# Minibinder design against a Yersinia alsatica nickase/helicase domain protein

The target was a conjugal transfer nickase/helicase domain-containing protein from Yersinia alsatica, possibly just one domain of it.

Target sequence: MKRDRHYQQDNGNRKIYVSAEKSRTPITDGIGEHFWQWLLDGCHSGSLAMNTPESRIHFIAGFIFLHSPGIFYQYKSENPSKTIEKPILQKAFERLGRHRRDKGTLYCCYLYKEKAGEGQFKKMSGYLIVTTKLFNHGAIPQDNPLLVIKPNTMI

Starting minibinder, 87 residues: NSPAEKAIAKKLEKRAKKILKRAINLFDRVDSGDYEGAREEYRELRKEYREVRRAVRNSPVKDDKVIKSLLKLIRDVLRDIRKLLRQ

This is the structural model for those sequences.
């Protein structure tokens, strides 16, 4: 480092610099919040499928699992006036910091066809979100009995 | 934009969204290791994509930004499916 090591040139505490120097483009600043609100509205209204073999949103053990990259493609298909590229959208979601983080940001789940732990399954990567971040009142959907979270020991 | 142009755009948008939904579902299946019938579904989606792209090109709304964005997304998803099918 030569110059300041501490923090990084553009570290997470860049609130002061972002406003004064070169902020991120305005388009990307709001897109993460729009994606979050889309999730919240869709989960509460039922317009987003949940806990089916075709859904990209599943409930397990106090978490919501979001299948990546499919959930971001689904957002773009339902919001075509948002002309953002998928990698920028995904990063904007991650910058919200609302998903569970460990080293590496993606978790692995197996979705079994008939019985958890046995037979055919689909391997999915994605995000875990504590369920109360999207369901802070009312009835929380039941867990998907066919979904198994794989341990992060495979990182 | 006239009411007739808006109606045509809405029809083409709906058609593109249907193709896109099927493409994203196929991508998820193939990405998860389910290749059953995937090559044939991919070919059908490519055919439908070319047909809607032609319909848009021959329409008064060929420059509609929403429709162009949907067509680009369909193309991107189909390209990603093809990459997976080649493995």
């Amino acid at each position: 480092m030569k110059r300041d090591r501490h923090y990084q040139q553009d570290n997470g505490n860049r609130k002061i610099y972002v406003s004064a120097e070169k902020s991120r483009t305005p388009i990307t600043d709001g897109i993460g919040e729009h994606f979050w609100q889309w999730l919240l509205d869709g989960c509460h209204s039922g317009s987003l499928a949940m806990n089916t073999p075709e859904s990209r949103i599943h409930f397990i053990a106090g978490f919501i699992f979001l299948h990546s990259p499919g959930i971001f493609y689904q957002y773009k298909s339902e919001n075509p006036s948002k002309t953002i590229e998928k990698p920028i959208l995904q990063k904007a979601f991650e910058r919200l910091g609302r998903h569970r983080r460990d080293k590496g940001t993606l978790y692995c789940c197996y979705l079994y066809k008939e019985k958890a732990g046995e037979g055919q399954f689909k391997k999915m990567s994605g995000y875990l979100i504590v369920t109360t971040k999207l369901f802070n009142h009312g009835a929380i959907p039941q867990d998907n009995p066919l979904l198994v979270i794989k341990p992060n020991t495979m990182i | 934009n006239s009411p007739a142009e808006k109606a045509i755009a809405k029809k083409l948008e709906k058609r593109a969204k249907k193709i896109l939904k099927r493409a994203i579902n196929l991508f998820d299946r193939v990405d998860s290791g389910d290749y059953e019938g995937a090559r044939e579904e991919y070919r059908e989606l490519r055919k439908e994509y070319r047909e809607v792209r032609r319909a848009v090109r021959n329409s008064p709304v060929k420059d509609d930004k929403v429709i162009k964005s949907l067509l680009k997304l369909i193309r991107d998803v189909l390209r990603d499916i093809r990459k997976l099918l080649r493995q």

The site on the target centred on the largely helical stretch from Pro69 to Ser81, with Arg56, His67, Glu85 and Lys122 around it. The binder faced it with helices 1 and 3. All structures and binding outcomes here were predictions, with no experimental measurements behind them. Each design made one swap in the template, meaning the best binder so far.

## 1. Tyrosine in place of Val77

Val77, on binder helix 3, rested against target Tyr73. Assessing tyrosine here suggested poorer binding, so valine stayed. The variant could not be placed reliably on the target, perhaps because a second ring had too little room beside Tyr73.

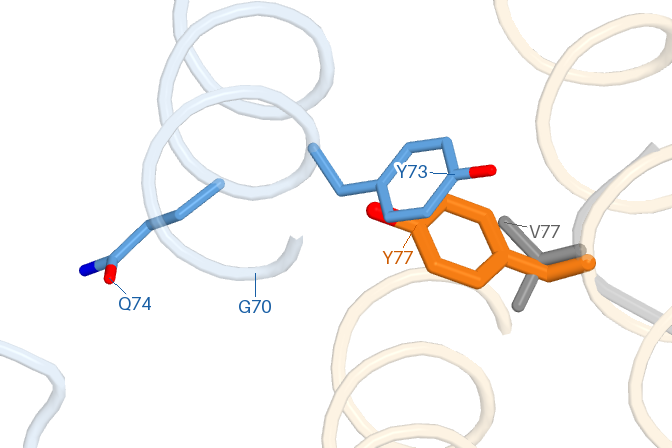
Tyrosine (orange) in place of Val77 (gray), overlaid on the earlier pose, with target Gly70, Tyr73 and Gln74 (blue). Throughout, dashed lines are the polar contacts of just the one model drawn; some don't hold up in repeat predictions, and the text doesn't count them.

## 2. Alanine in place of Leu20

Leu20, on binder helix 1, lay against target Ser77. Alanine was predicted to strengthen binding greatly, and this design became the template. Ala20 only grazed Ser77, while binder Leu70 gained contact with that serine. Removing bulk may have let helix 3 settle closer to the target.

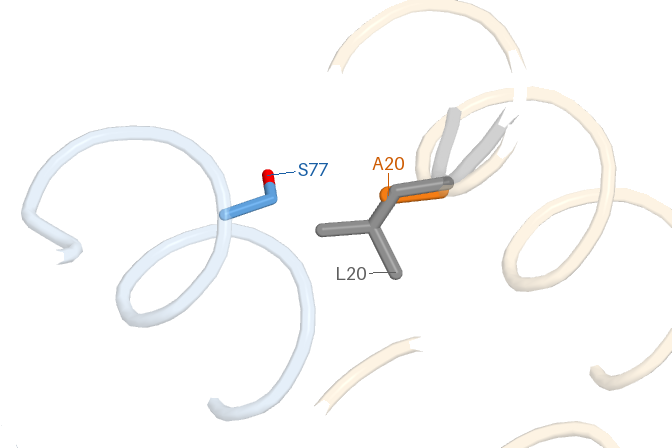
Alanine in place of Leu20, with target Ser77.

## 3. Phenylalanine in place of Val56

Val56, on binder helix 2, had no lasting contact with the target. The swap was classed as roughly neutral for predicted affinity and was not kept. Phenylalanine did not engage the target either, which probably explained the indifference.

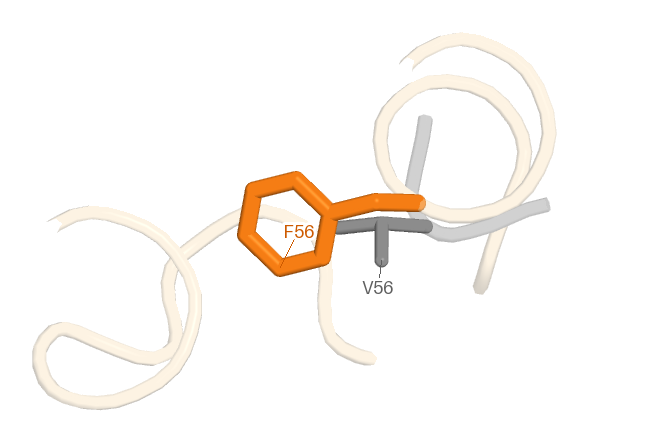
Phenylalanine in place of Val56, with no target residue near enough to draw.

## 4. Leucine in place of Ile24

Ile24, on binder helix 1, packed against target Tyr73. Compared with the template, the leucine variant ranked far lower for predicted binding. Leucine still touched Tyr73, so the contacts alone did not explain the drop. The two side chains are isomers, which suggested that shape mattered beyond size and hydrophobicity.

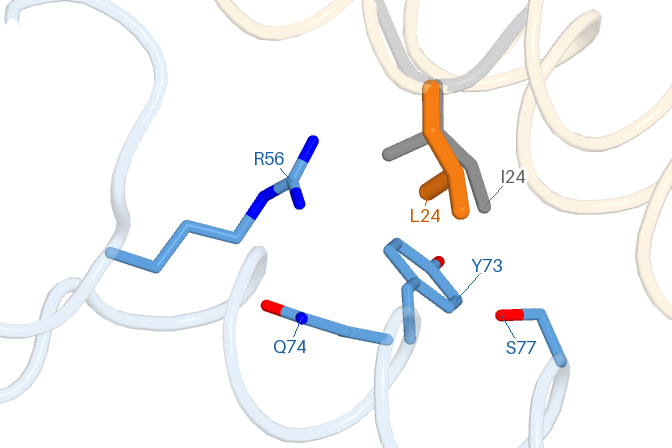
Leucine in place of Ile24, the old binder overlaid on the new pose, with target Arg56, Tyr73, Gln74 and Ser77.

## 5. Phenylalanine in place of Leu70

Leu70, on binder helix 3, touched target Ser77 and Pro80. Phenylalanine was flagged as probably looser in modelled binding. The ring kept both partners, but binder Val66 lost contact with target Ser81. The extra bulk may have propped the neighbouring helical turn away.

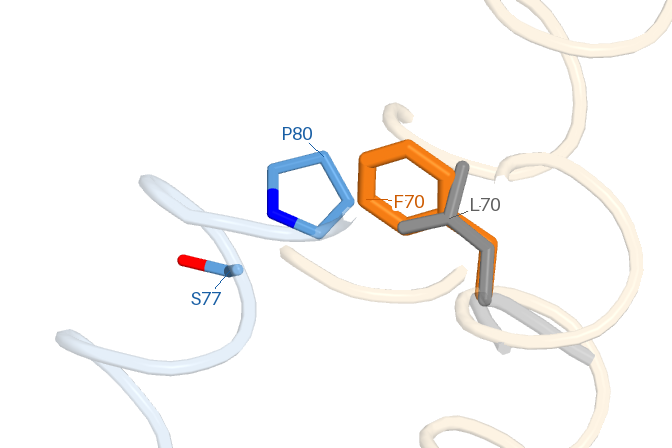
Phenylalanine in place of Leu70, the old binder overlaid on the new pose, with target Ser77 and Pro80.

## 6. Glutamate in place of Asn25

Asn25, on binder helix 1, hydrogen-bonded to target Arg56. The prediction for glutamate pointed to poorer binding. Despite its opposite charge, Glu25 hardly met Arg56, and binder Leu70 came away from target Ser77. The shorter amide probably suited the geometry better, and the arginine already had an acidic partner in binder Asp28.

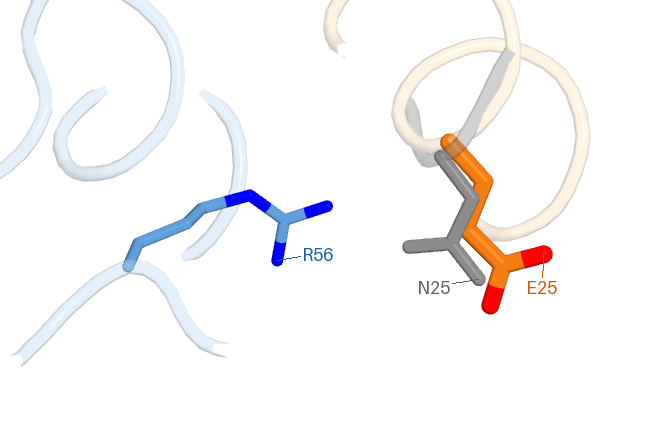
Glutamate in place of Asn25, with target Arg56.

## 7. Isoleucine in place of Leu70

Binder Leu70 spanned target Ser77 and Pro80. Isoleucine was predicted to weaken binding sharply. It retained only Pro80, and a new contact between binder Lys17 and that proline did not compensate. Branching nearer the backbone may have cost the reach needed for Ser77.

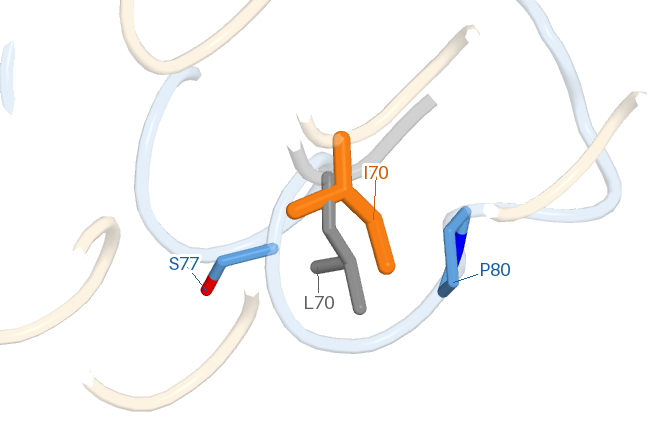
Isoleucine in place of Leu70, with target Ser77 and Pro80.

## 8. Glutamate in place of Ile24

Binder Ile24 offered a nonpolar surface to target Tyr73. Glutamate was classed as strongly reducing predicted affinity. No dependable bound arrangement emerged. A carboxylate against that ring would probably shed water without gaining a good polar partner.

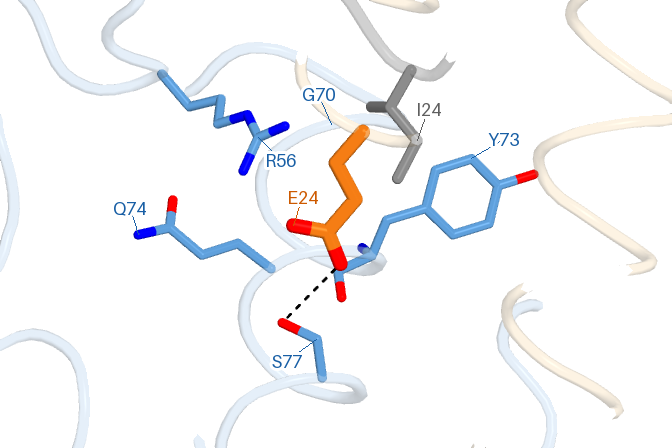
Glutamate in place of Ile24, with target Arg56, Tyr73, Gln74 and Ser77.

## 9. Lysine in place of Leu73

Leu73, on binder helix 3, nestled among target Tyr73, Lys76 and Ser77. Against the template, the lysine variant ranked far lower for computed binding. Its position on the target was uncertain. Burying a positive charge beside the target's own Lys76 was a plausible cause.

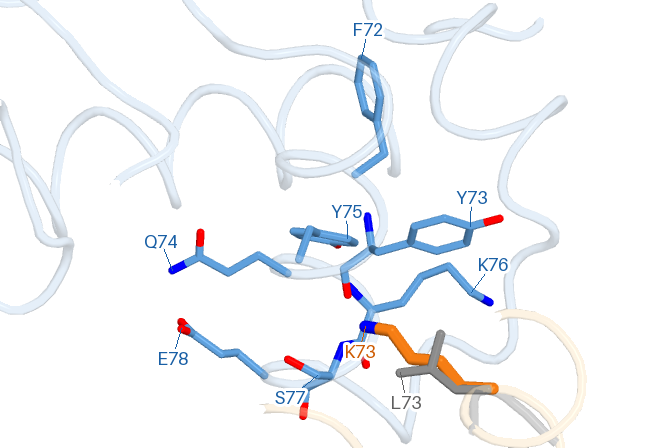
Lysine in place of Leu73, overlaid on the earlier pose, with target Phe72 through Glu78.

## 10. Methionine in place of Arg29

Arg29, on binder helix 1, made no consistent target contact. Methionine was flagged as likely to bind much more loosely in the prediction. Met29 also stayed clear, but other contacts shifted. Binder Asp31 gained hydrogen bonds to target His67 and, backbone to backbone, Lys123. Binder Asp28, Ser32 and Leu70 lost their respective contacts with target His67, Lys122 and Ser77. Arg29 may have supported the binding geometry indirectly, though the contacts did not show how.

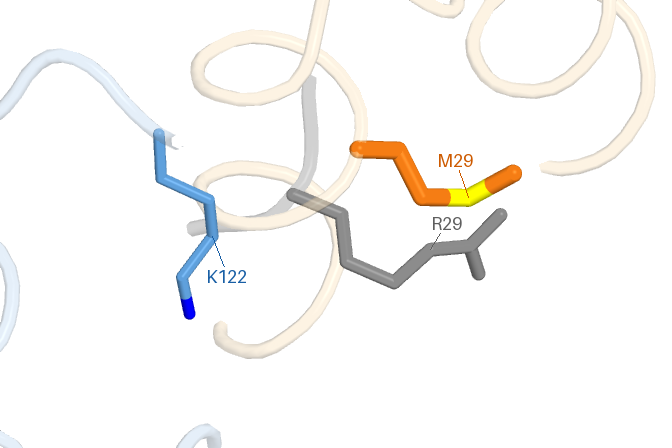
Methionine in place of Arg29, with target Lys122.

## 11. Tyrosine in place of Asn25

Binder Asn25 held a hydrogen bond with target Arg56. Modelling tyrosine suggested much poorer binding. The ring merely brushed target Glu54 and Arg56, and binder Leu70 lost target Ser77. A bulky aromatic apparently could not replace a compact, well-aimed polar contact.

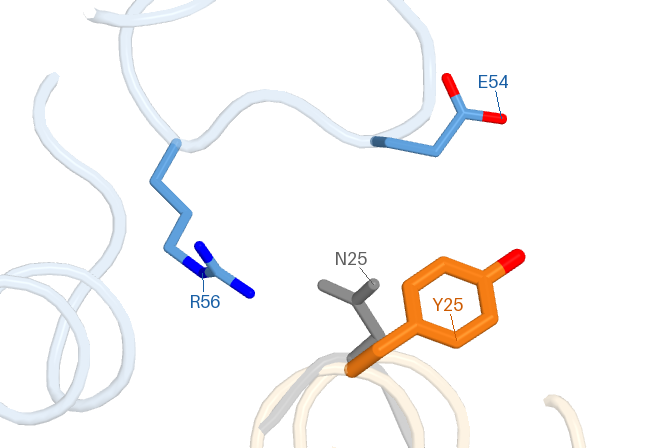
Tyrosine in place of Asn25, with target Glu54 and Arg56.

## 12. Aspartate in place of Lys21

Lys21, on binder helix 1, had no stable partner on the target. Aspartate was predicted to strengthen binding, and it joined Ala20 in the template. Asp21 formed a hydrogen bond to target Ser77. Its short carboxylate probably made a well-placed acceptor for the serine hydroxyl, a role lysine could not fill.

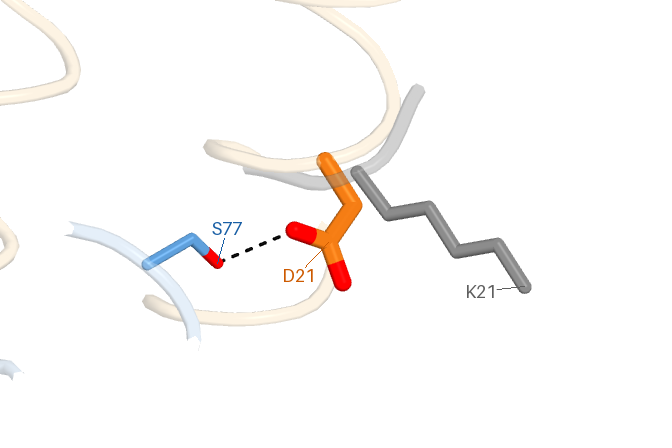
Aspartate in place of Lys21, with target Ser77.

## 13. Threonine in place of Ile24

Binder Ile24 still leaned on target Tyr73 in the new template. Threonine was classed as a large loss in predicted affinity. The contact survived, leaving the cause unclear. Threonine branches like isoleucine but is smaller and more polar, so branching alone seemed insufficient.

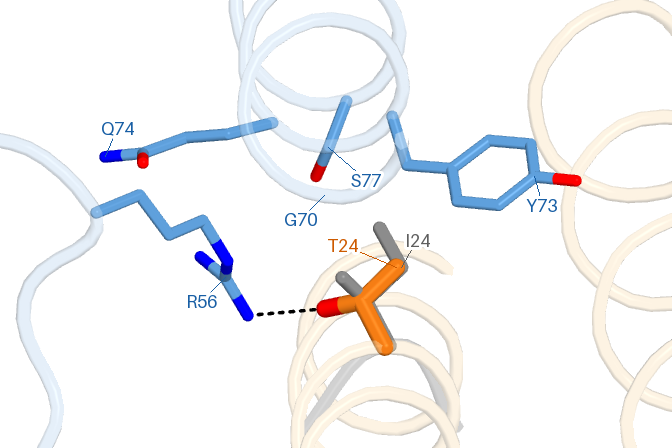
Threonine in place of Ile24, with target Arg56, Tyr73, Gln74 and Ser77.

## 14. Leucine in place of Asn25

The amide of binder Asn25 was hydrogen-bonded to target Arg56. Set beside the template, the leucine variant ranked lower for predicted binding. Leu25 lay against target Glu54 instead. Leucine resembles asparagine in outline but lacks its polar atoms, so the missing hydrogen bond was the likely cost.

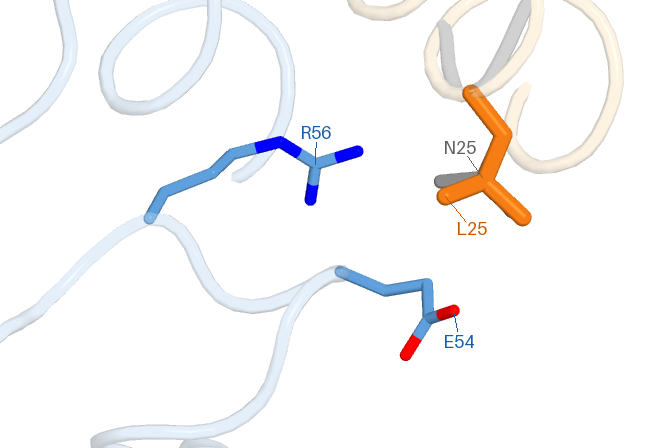
Leucine in place of Asn25, the old binder overlaid on the new pose, with target Glu54 and Arg56.

## 15. Aspartate in place of Lys17

Lys17, on binder helix 1, lay against target Glu78. Aspartate was flagged with an expectation of far looser binding. The variant had no reliable placement on the target. Reversing the charge probably turned attraction to Glu78 into repulsion.

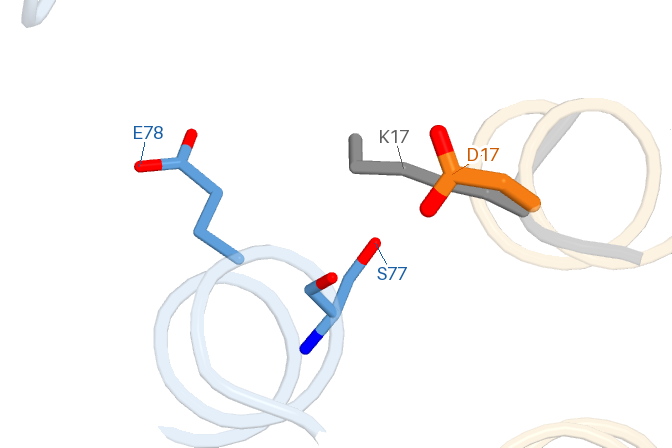
Aspartate in place of Lys17, overlaid on the earlier pose, with target Ser77 and Glu78.

## 16. Glutamate in place of Asp76

Asp76, on binder helix 3, sat near the similarly charged target Glu85. Modelling glutamate suggested essentially unchanged binding, so aspartate stayed. The longer side chain reached target Tyr73 and formed a salt bridge with target Lys76. However, it remained close to Glu85, and binder Leu73 lost contact with Tyr73. Gains and losses may have cancelled.

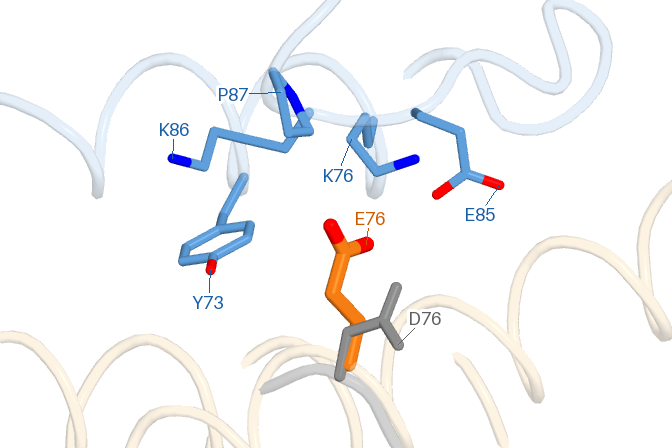
Glutamate in place of Asp76, with target Tyr73, Lys76 and Glu85.

## 17. Glutamate in place of Asp31

Asp31, on binder helix 1, skimmed target His67, Ser68 and Pro69. Glutamate was predicted to leave binding about as it was, and was not carried forward. Glu31 hydrogen-bonded to His67, but the cost of ordering a longer side chain may have offset the benefit.

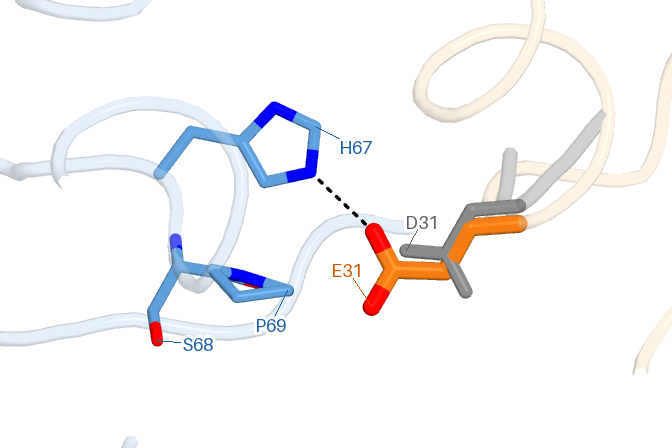
Glutamate in place of Asp31, with target His67, Ser68 and Pro69.

## 18. Asparagine in place of Leu73

Binder Leu73 contacted target Tyr73, Lys76 and Ser77. Asparagine was classed as sharply lowering computed affinity. Asn73 kept only Lys76, binder Asp21 lost its hydrogen bond to target Ser77, and binder Val66 left target Ser81. As with lysine, a polar group seemed unable to replace the hydrophobic packing here.

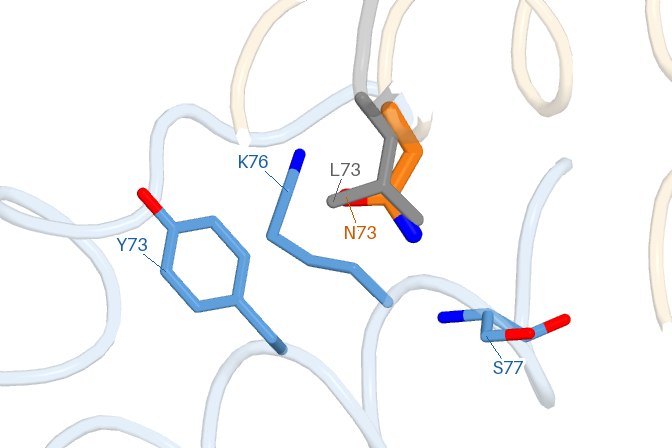
Asparagine in place of Leu73, with target Tyr73, Lys76 and Ser77.

## The best design and what the target wanted

The best design carried alanine in place of Leu20 and aspartate in place of Lys21, and was predicted to bind far better than the start.

Final sequence: NSPAEKAIAKKLEKRAKKIADRAINLFDRVDSGDYEGAREEYRELRKEYREVRRAVRNSPVKDDKVIKSLLKLIRDVLRDIRKLLRQ

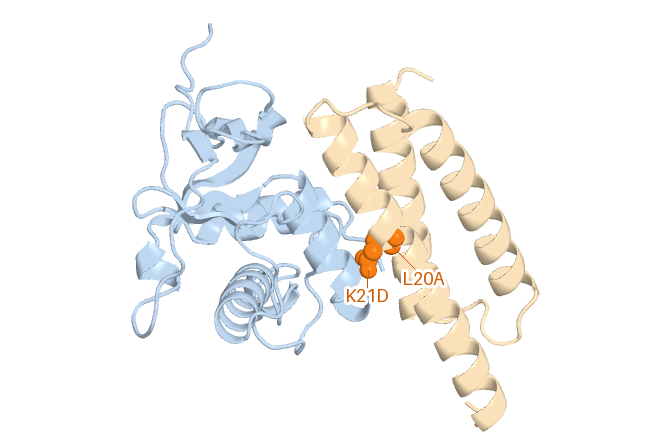
The final complex, with the target pale blue, the binder pale orange and the changed side chains, Ala20 and Asp21, as orange spheres.

The predictions favored a closely fitted nonpolar patch around target Tyr73, built from binder Ile24, Leu73 and Val77, with binder Asp80 hydrogen-bonding to the tyrosine. Binder Val66 and Leu70 extended the packing over target Pro80. Near target Ser77, they favored a small side chain at binder position 20 and a short hydrogen-bond acceptor at 21.

Around that patch, the preferred binder kept Asn25 facing target Arg56, Lys17 beside target Glu78, and Arg29 despite its lack of steady contact. Salt bridges from binder Asp28 and Lys72 to target Arg56 and Glu85, respectively, were present at both start and finish, but no swap tested them.

The predictions argued against aromatic bulk at binder positions 25, 70 and 77, polar or charged groups at 24 and 73, and an acid at 17 or 25. Longer acids at 31 and 76 brought no clear gain. At 24 and 70, even exchanging leucine and isoleucine was strongly disfavored, so these positions appeared to need a particular shape as well as nonpolar character.